Nanobody design against an ABC transporter from the Rhizobium/Agrobacterium group

This site on an ABC transporter from the Rhizobium/Agrobacterium group posed a problem of polar chemistry. It offered exposed strand backbone, several glutamines and scattered charges, with mostly small hydrophobic side chains between them. Such groups are well satisfied by water, so a binder covering them has to supply well-placed partners of its own. All structures and outcomes described here came from computation, and none from experiment.

Target sequence, possibly a single domain of the transporter: MKVSPGHSLTVNLPATATAAAVQFSVAAGQCLVVMGPSGVGKTTMLRKLADLDPHEGSVLLGDQPQQGMPGPHWRRQVTYVSSDAGWWAPRVRDHFDPDSDPAGVMARLGLSPDKFDSPPQNLSSGERQRMALIRALVRTPRFLLLDEPTSALDEETTRLVEAALEETKNRGCGLVLVTHDAAQGERLADQKLVLRRAQ

Starting nanobody: QVQLVESGGGLVQAGGSLRLSCAASGFTFGSRKMHWYRQAPGKEREWVAAIRSSSGTTHYADSVKGRFTISRDNAKNTVYLQMNSLKPEDTAVYYCNVNLLLSEVRAENYWGQGTQVTVSS

Residues are numbered sequentially along each chain, without an antibody numbering scheme. In the starting model, the binder's CDR3 paired its backbone with target Gln23 and Ser25 on one strand and with Gln191 and Val194 on another. CDR1 met target Asp190, CDR2 reached the helical residues Glu166, Glu186 and Arg187, and the framework lay against target Ala27 to Gln30. Each round made one or more swaps in the parent, the best design up to that point, and was compared with it. All swaps were in the binder.

1. Asn97His/Val105Met changed CDR3, where Asn97 had hydrogen-bonded to target Gln30 and Val105 had packed on target Val22 while pairing its backbone with Gln23. Computed binding went down sharply, and the starting design remained the parent. The variant could not be placed on the target with confidence, so its contacts were unknown. Both new side chains were larger and may have crowded the strand pairing, but neither could be blamed individually.

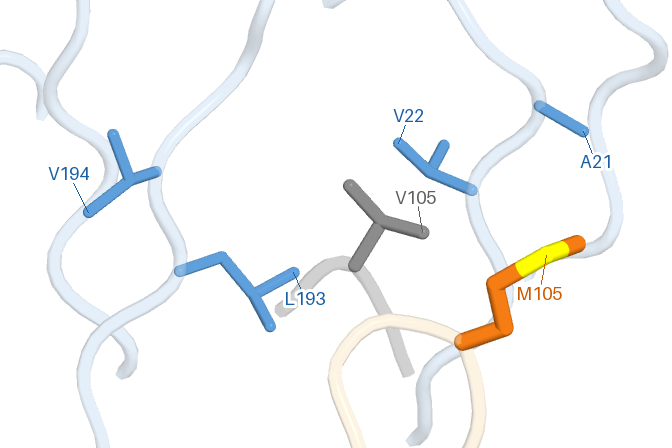
Val105Met, with the variant laid onto the parent's pose near target Ala21, Val22, Leu193 and Val194; the old side chain is gray, the new one orange and the target's residues blue. Throughout, dashed lines are the polar contacts of just the one model drawn; only those that persist from model to model count as bonds in the text.

2. Val105Thr altered only the valine that rested on target Val22 and paired with the Gln23 backbone. It was predicted to boost binding greatly, and the variant became the parent. Thr105 kept those contacts, added a hydrogen bond to the backbone of target Ala21 and packed on Arg196. Threonine has nearly the shape of valine, with a hydroxyl in place of one methyl, so it probably satisfied a backbone group without disturbing the fit.

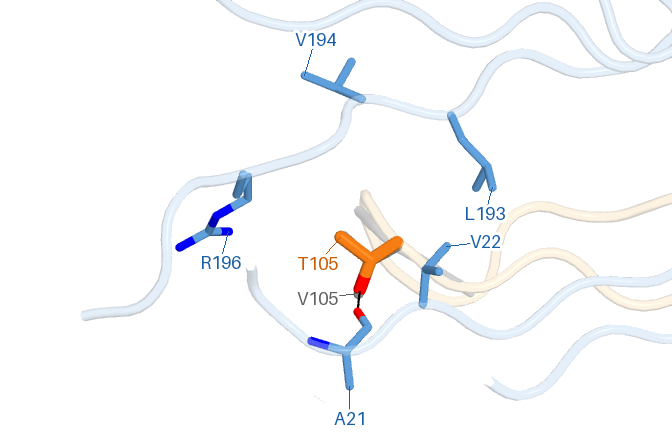
Val105Thr beside target Ala21, Val22, Leu193, Val194 and Arg196.

3. Ser53Ile/Leu100Tyr replaced a CDR2 serine with no steady target contact and a CDR3 leucine that only grazed target Gln191. Computed binding went up, and both swaps were carried forward. Ile53 still made no lasting contact, and Tyr100 stayed at the fringe of Gln191. Binder Arg52, meanwhile, gained a backbone hydrogen bond with target Ala189 and lost one with Arg187. These contacts did not clearly explain the gain or show which swap produced it.

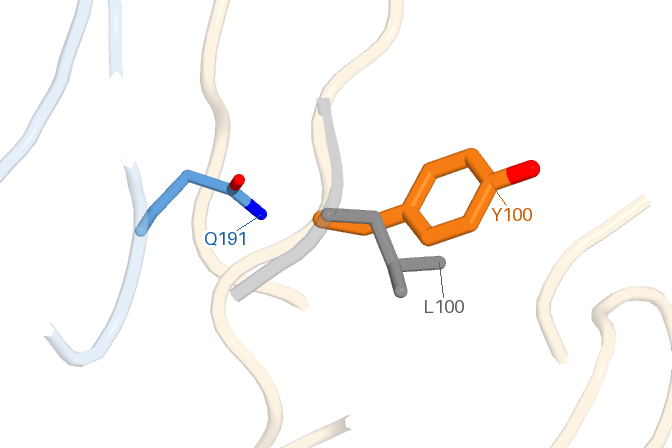
Leu100Tyr near target Gln191.

4. Asn99His/Tyr100Arg changed that peripheral tyrosine and its well-connected neighbor. Asn99 had hydrogen-bonded to target Gln30 and the Ser25 backbone, and had held Gln191 through packing and a backbone hydrogen bond. The pair was predicted to diminish binding severely and was dropped. His99 kept the links to Ser25 and Gln191 and packed on target Gln30, Leu32 and Asp190, but no longer hydrogen-bonded to Gln30. Arg100 hardly met Gln191, and binder Asn109 lost a backbone hydrogen bond to target Ser25. The rigid ring may have displaced the loop, although the new charge could also have contributed.

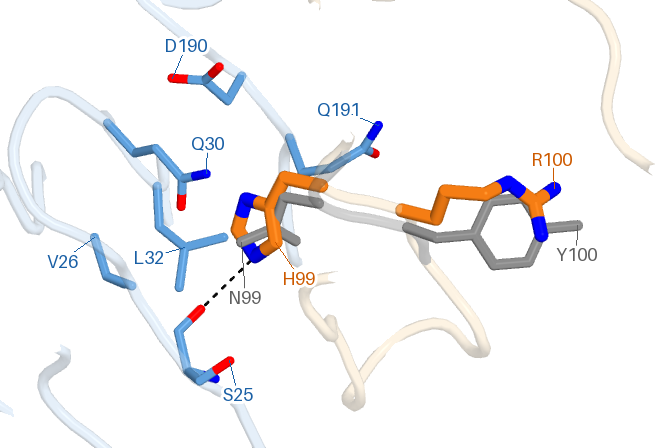
Asn99His/Tyr100Arg with target Ser25, Gln30, Leu32, Asp190 and Gln191.

5. Asn99Gln/Thr105Ser lengthened the amide that bridged target Ser25, Gln30 and Gln191, and trimmed the threonine that touched target Ala21, Val22 and Gln23. Computed binding went down, so the parent stood. Gln99 lost the hydrogen bond to Gln30, while Ser105 kept only the backbone pairing with Gln23. Threonine's methyl may have both supplied packing and oriented the hydroxyl toward Ala21, but the cost could not be divided between the swaps.

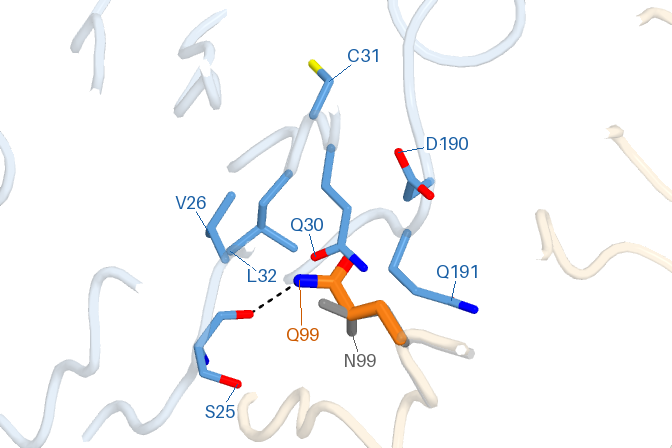
Asn99Gln among target Ser25, Val26, Gln30, Leu32, Asp190 and Gln191.

6. Tyr100Trp enlarged a side chain that had made only glancing contact with target Gln191. A steep fall in computed binding followed, and tyrosine was retained. Trp100 touched the target just as lightly, so the contacts offered no explanation. One possibility was that the bulky indole altered the shape of CDR3 itself.

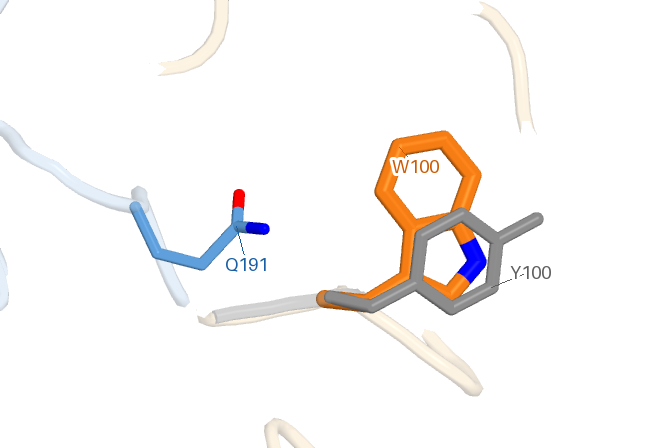
Tyr100Trp near target Gln191.

7. Thr105Ile replaced the residue that hydrogen-bonded to the target Ala21 backbone, packed on Val22 and paired with Gln23. This swap was predicted to diminish binding greatly and was not kept. Ile105 preserved the pairing and packed on both Ala21 and Val22, but had no hydroxyl to offer. Together with round 2, this suggested that a compact side chain able to hydrogen-bond was worth more here than extra hydrophobic surface.

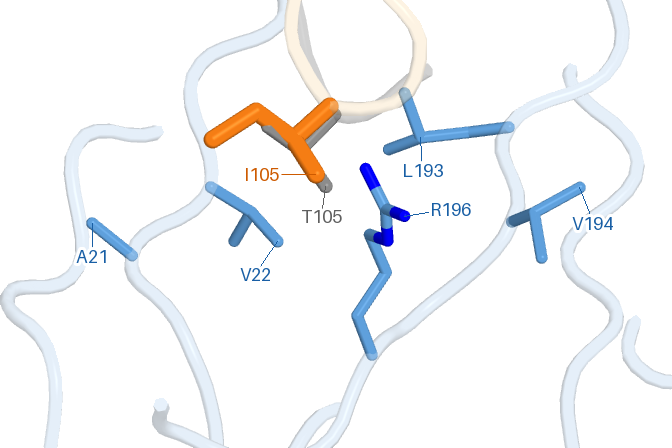
Thr105Ile beside target Ala21, Val22, Leu193, Val194 and Arg196.

8. Arg32Asn/Asn99Leu exchanged a CDR1 arginine that had no stable target partner and the asparagine linking target Ser25, Gln30 and Gln191. The pair was predicted to boost binding, and this variant became the parent. Asn32 hydrogen-bonded to Gln191. Leu99 gave up the hydrogen bonds to Ser25 and Gln30, but packed on target Gln30, Asp190 and Gln191 and kept its backbone link to Gln191. Leucine, close to asparagine in shape, may have fitted against the carbon portions of these polar residues better than histidine or glutamine had. Neither swap was tested alone.

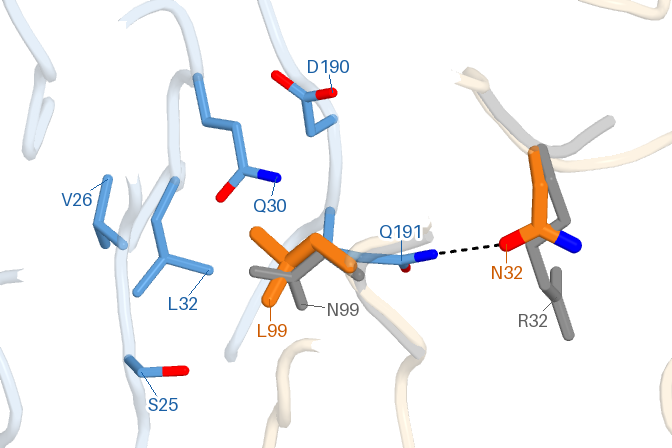
Arg32Asn/Asn99Leu with target Ser25, Gln30, Leu32, Asp190 and Gln191.

9. Glu104Arg reversed the charge of a CDR3 residue that formed a salt bridge with target Arg196 and paired its backbone with Val194. Computed binding was essentially unchanged, and the parent was kept. Arg104 maintained the pairing and packed on Val194 and Arg196, despite bringing like charges together. Binder Asn32 also lost its hydrogen bond to target Gln191. The salt bridge may have been worth little in water, or the new packing may have offset its loss.

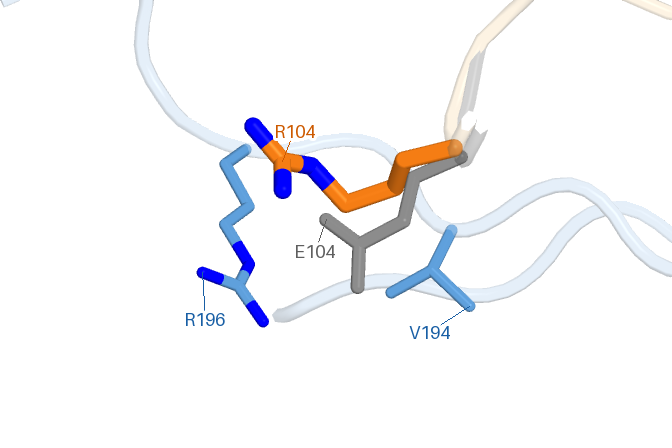
Glu104Arg beside target Val194 and Arg196.

10. Leu99Ser/Glu104Trp shrank the leucine lying against target Gln30, Asp190 and Gln191, and put a large ring in place of the glutamate that met target Val194 and Arg196. Computed binding went down heavily, and both swaps were discarded. No reliable pose emerged. Lost packing at binder position 99 and crowding at 104 were both plausible, but there were no contacts to confirm either.

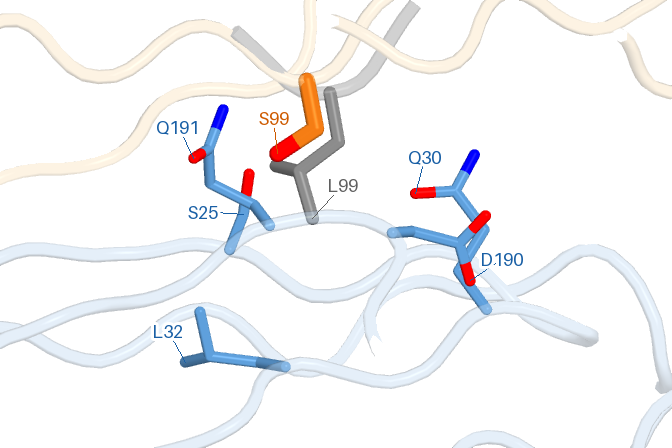
Leu99Ser with target Ser25, Gln30, Leu32, Asp190 and Gln191.

11. Arg52Phe/Asn109Gln changed the CDR2 arginine bonded to the target Ala189 backbone and the CDR3 asparagine that hydrogen-bonded to target Ser25 and Gln30. The combination was predicted to diminish binding and was set aside. Phe52 only skimmed target Glu186, Arg187 and Ala189, while Gln109 kept Gln30 but only part of the bonding to Ser25. Binder Lys33 gained a salt bridge with target Asp190, yet binder Tyr37, Leu99 and Trp111 lost packing on target Ala28, Gln30 and Ala27, respectively. The spread of these losses suggested a shift in how the nanobody sat, which either swap could have caused.

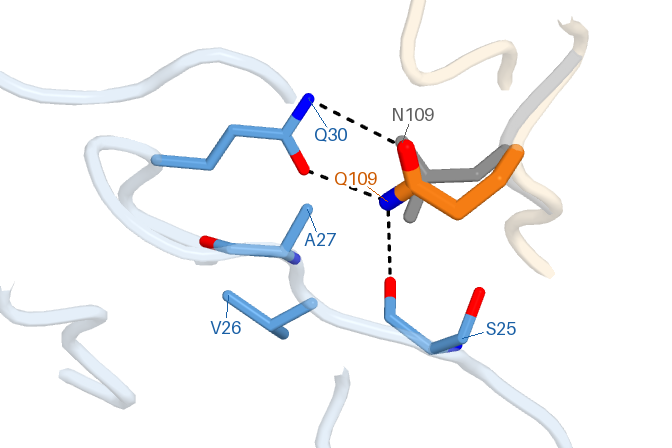
Asn109Gln beside target Ser25, Val26, Ala27 and Gln30.

12. Asn32Ser/Tyr100Leu removed the amide hydrogen-bonded to target Gln191 and returned the tyrosine grazing that same residue to leucine. Computed binding held about level, and the parent stayed. Ser32 had no steady contact, Leu100 remained peripheral, and binder Glu104 gained packing on target Arg196. As in round 9, the Asn32 hydrogen bond appeared dispensable, and tyrosine did not seem essential at 100, although the swaps could have offset each other.

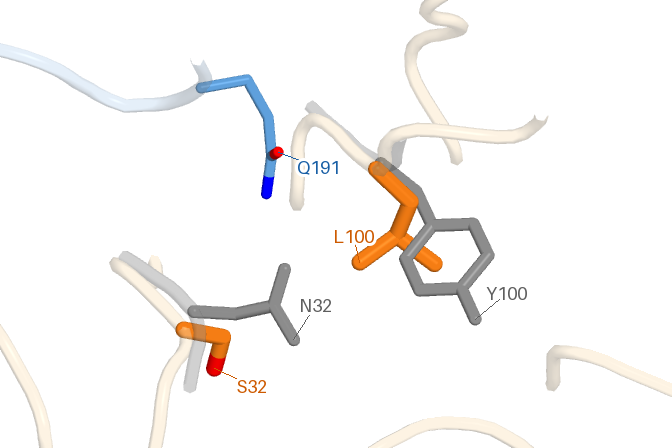
Asn32Ser/Tyr100Leu near target Gln191.

13. Arg106Lys replaced a CDR3 arginine that both packed on and hydrogen-bonded to target Gln23. It made no appreciable difference to computed binding, and arginine was retained. Lys106 kept the packing without the hydrogen bond, which suggested that this bond contributed little.

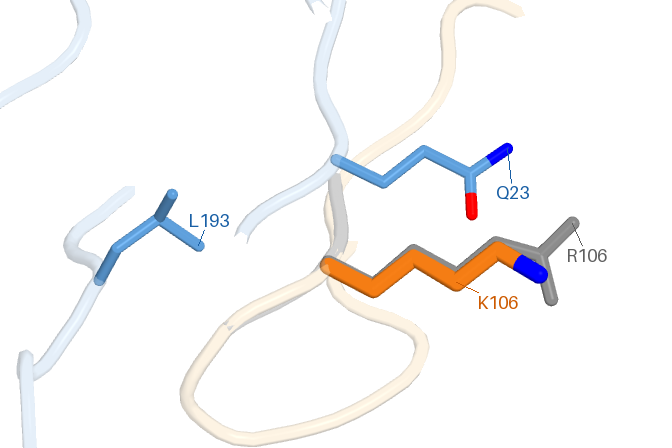
Arg106Lys beside target Gln23 and Leu193.

14. Asn32Gly/Leu101Phe altered residues that both met target Gln191, the first through a hydrogen bond and the second through packing. Computed binding went down, and neither swap was adopted. Gly32 merely brushed target Asp190, Phe101 still packed on Gln191, and binder Lys33 gained a salt bridge with target Glu166. Since the Asn32 bond had been lost earlier without evident cost, glycine's flexibility or the ring's bulk seemed a likelier cause.

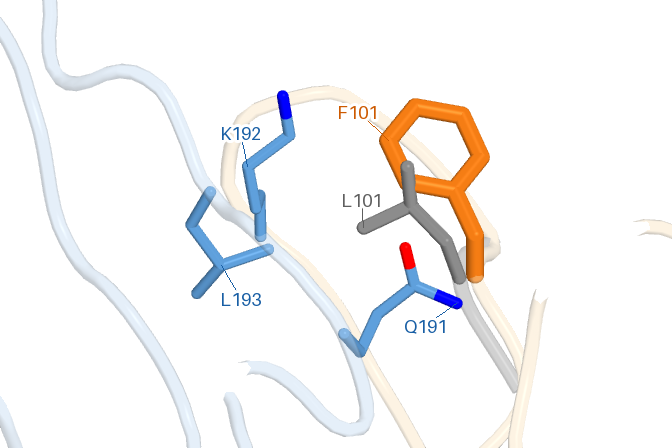
Leu101Phe beside target Gln191, Lys192 and Leu193.

15. Leu101Phe/Glu108Asp enlarged the leucine resting on target Gln191 and shortened a CDR3 glutamate that lay lightly against target Gln23 and Ser25. The pair was predicted to diminish binding, leaving the parent in place. Phe101 found no new partner, Asp108 scarcely reached target Phe24 and Ser25, and binder Asn32 lost its hydrogen bond to Gln191. Its presence in both this decline and the previous one made Phe101 the suspect, though it was never isolated.

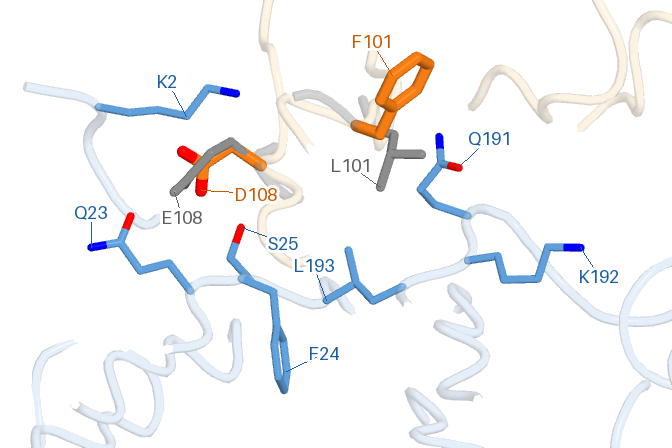
Leu101Phe/Glu108Asp with target Gln23, Phe24, Ser25, Gln191, Lys192 and Leu193.

The best design was the one from round 8, carrying Arg32Asn/Ser53Ile/Asn99Leu/Leu100Tyr/Val105Thr. Its computed binding was far above that of the start, and its interface was predicted with confidence.

Final nanobody: QVQLVESGGGLVQAGGSLRLSCAASGFTFGSNKMHWYRQAPGKEREWVAAIRISSGTTHYADSVKGRFTISRDNAKNTVYLQMNSLKPEDTAVYYCNVLYLLSETRAENYWGQGTQVTVSS

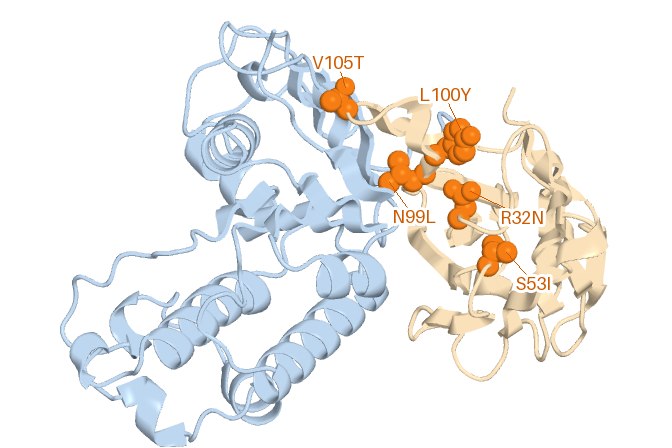
The whole final complex, with the target pale blue, the binder pale orange and the side chains that differ from the start as orange spheres.

The predictions favored a CDR3 that paired with the target's strands, through binder Thr105, Ala107 and Asn109 along Gln23 and Ser25, and through binder Leu99 and Glu104 along Gln191 and Val194. The clearest side-chain preference was threonine at 105, small and branched, with a hydroxyl for the target Ala21 backbone. With less certainty, since they were changed only in pairs, the predictions favored leucine at 99 and 101 for packing around target Gln191, asparagine at 97 and 109 for hydrogen bonds to Gln30, and arginine at 52 for the Ala189 backbone. Binder His35 at target Asp190, Glu44 at Arg142, and Tyr37, Trp47 and Trp111 over Ala27 to Gly29 supported the modelled interface but were never varied.

There was some latitude in the binder, with serine at 32, leucine at 100, arginine at 104 and lysine at 106 each appearing in a variant whose computed binding was little changed. The predictions argued most directly against isoleucine at 105 and tryptophan at 100, and more tentatively against rings at 97, 99, 101 and 104. Overall, they favored compact side chains that preserved the strand pairing and met the target's backbone with a well-placed polar group.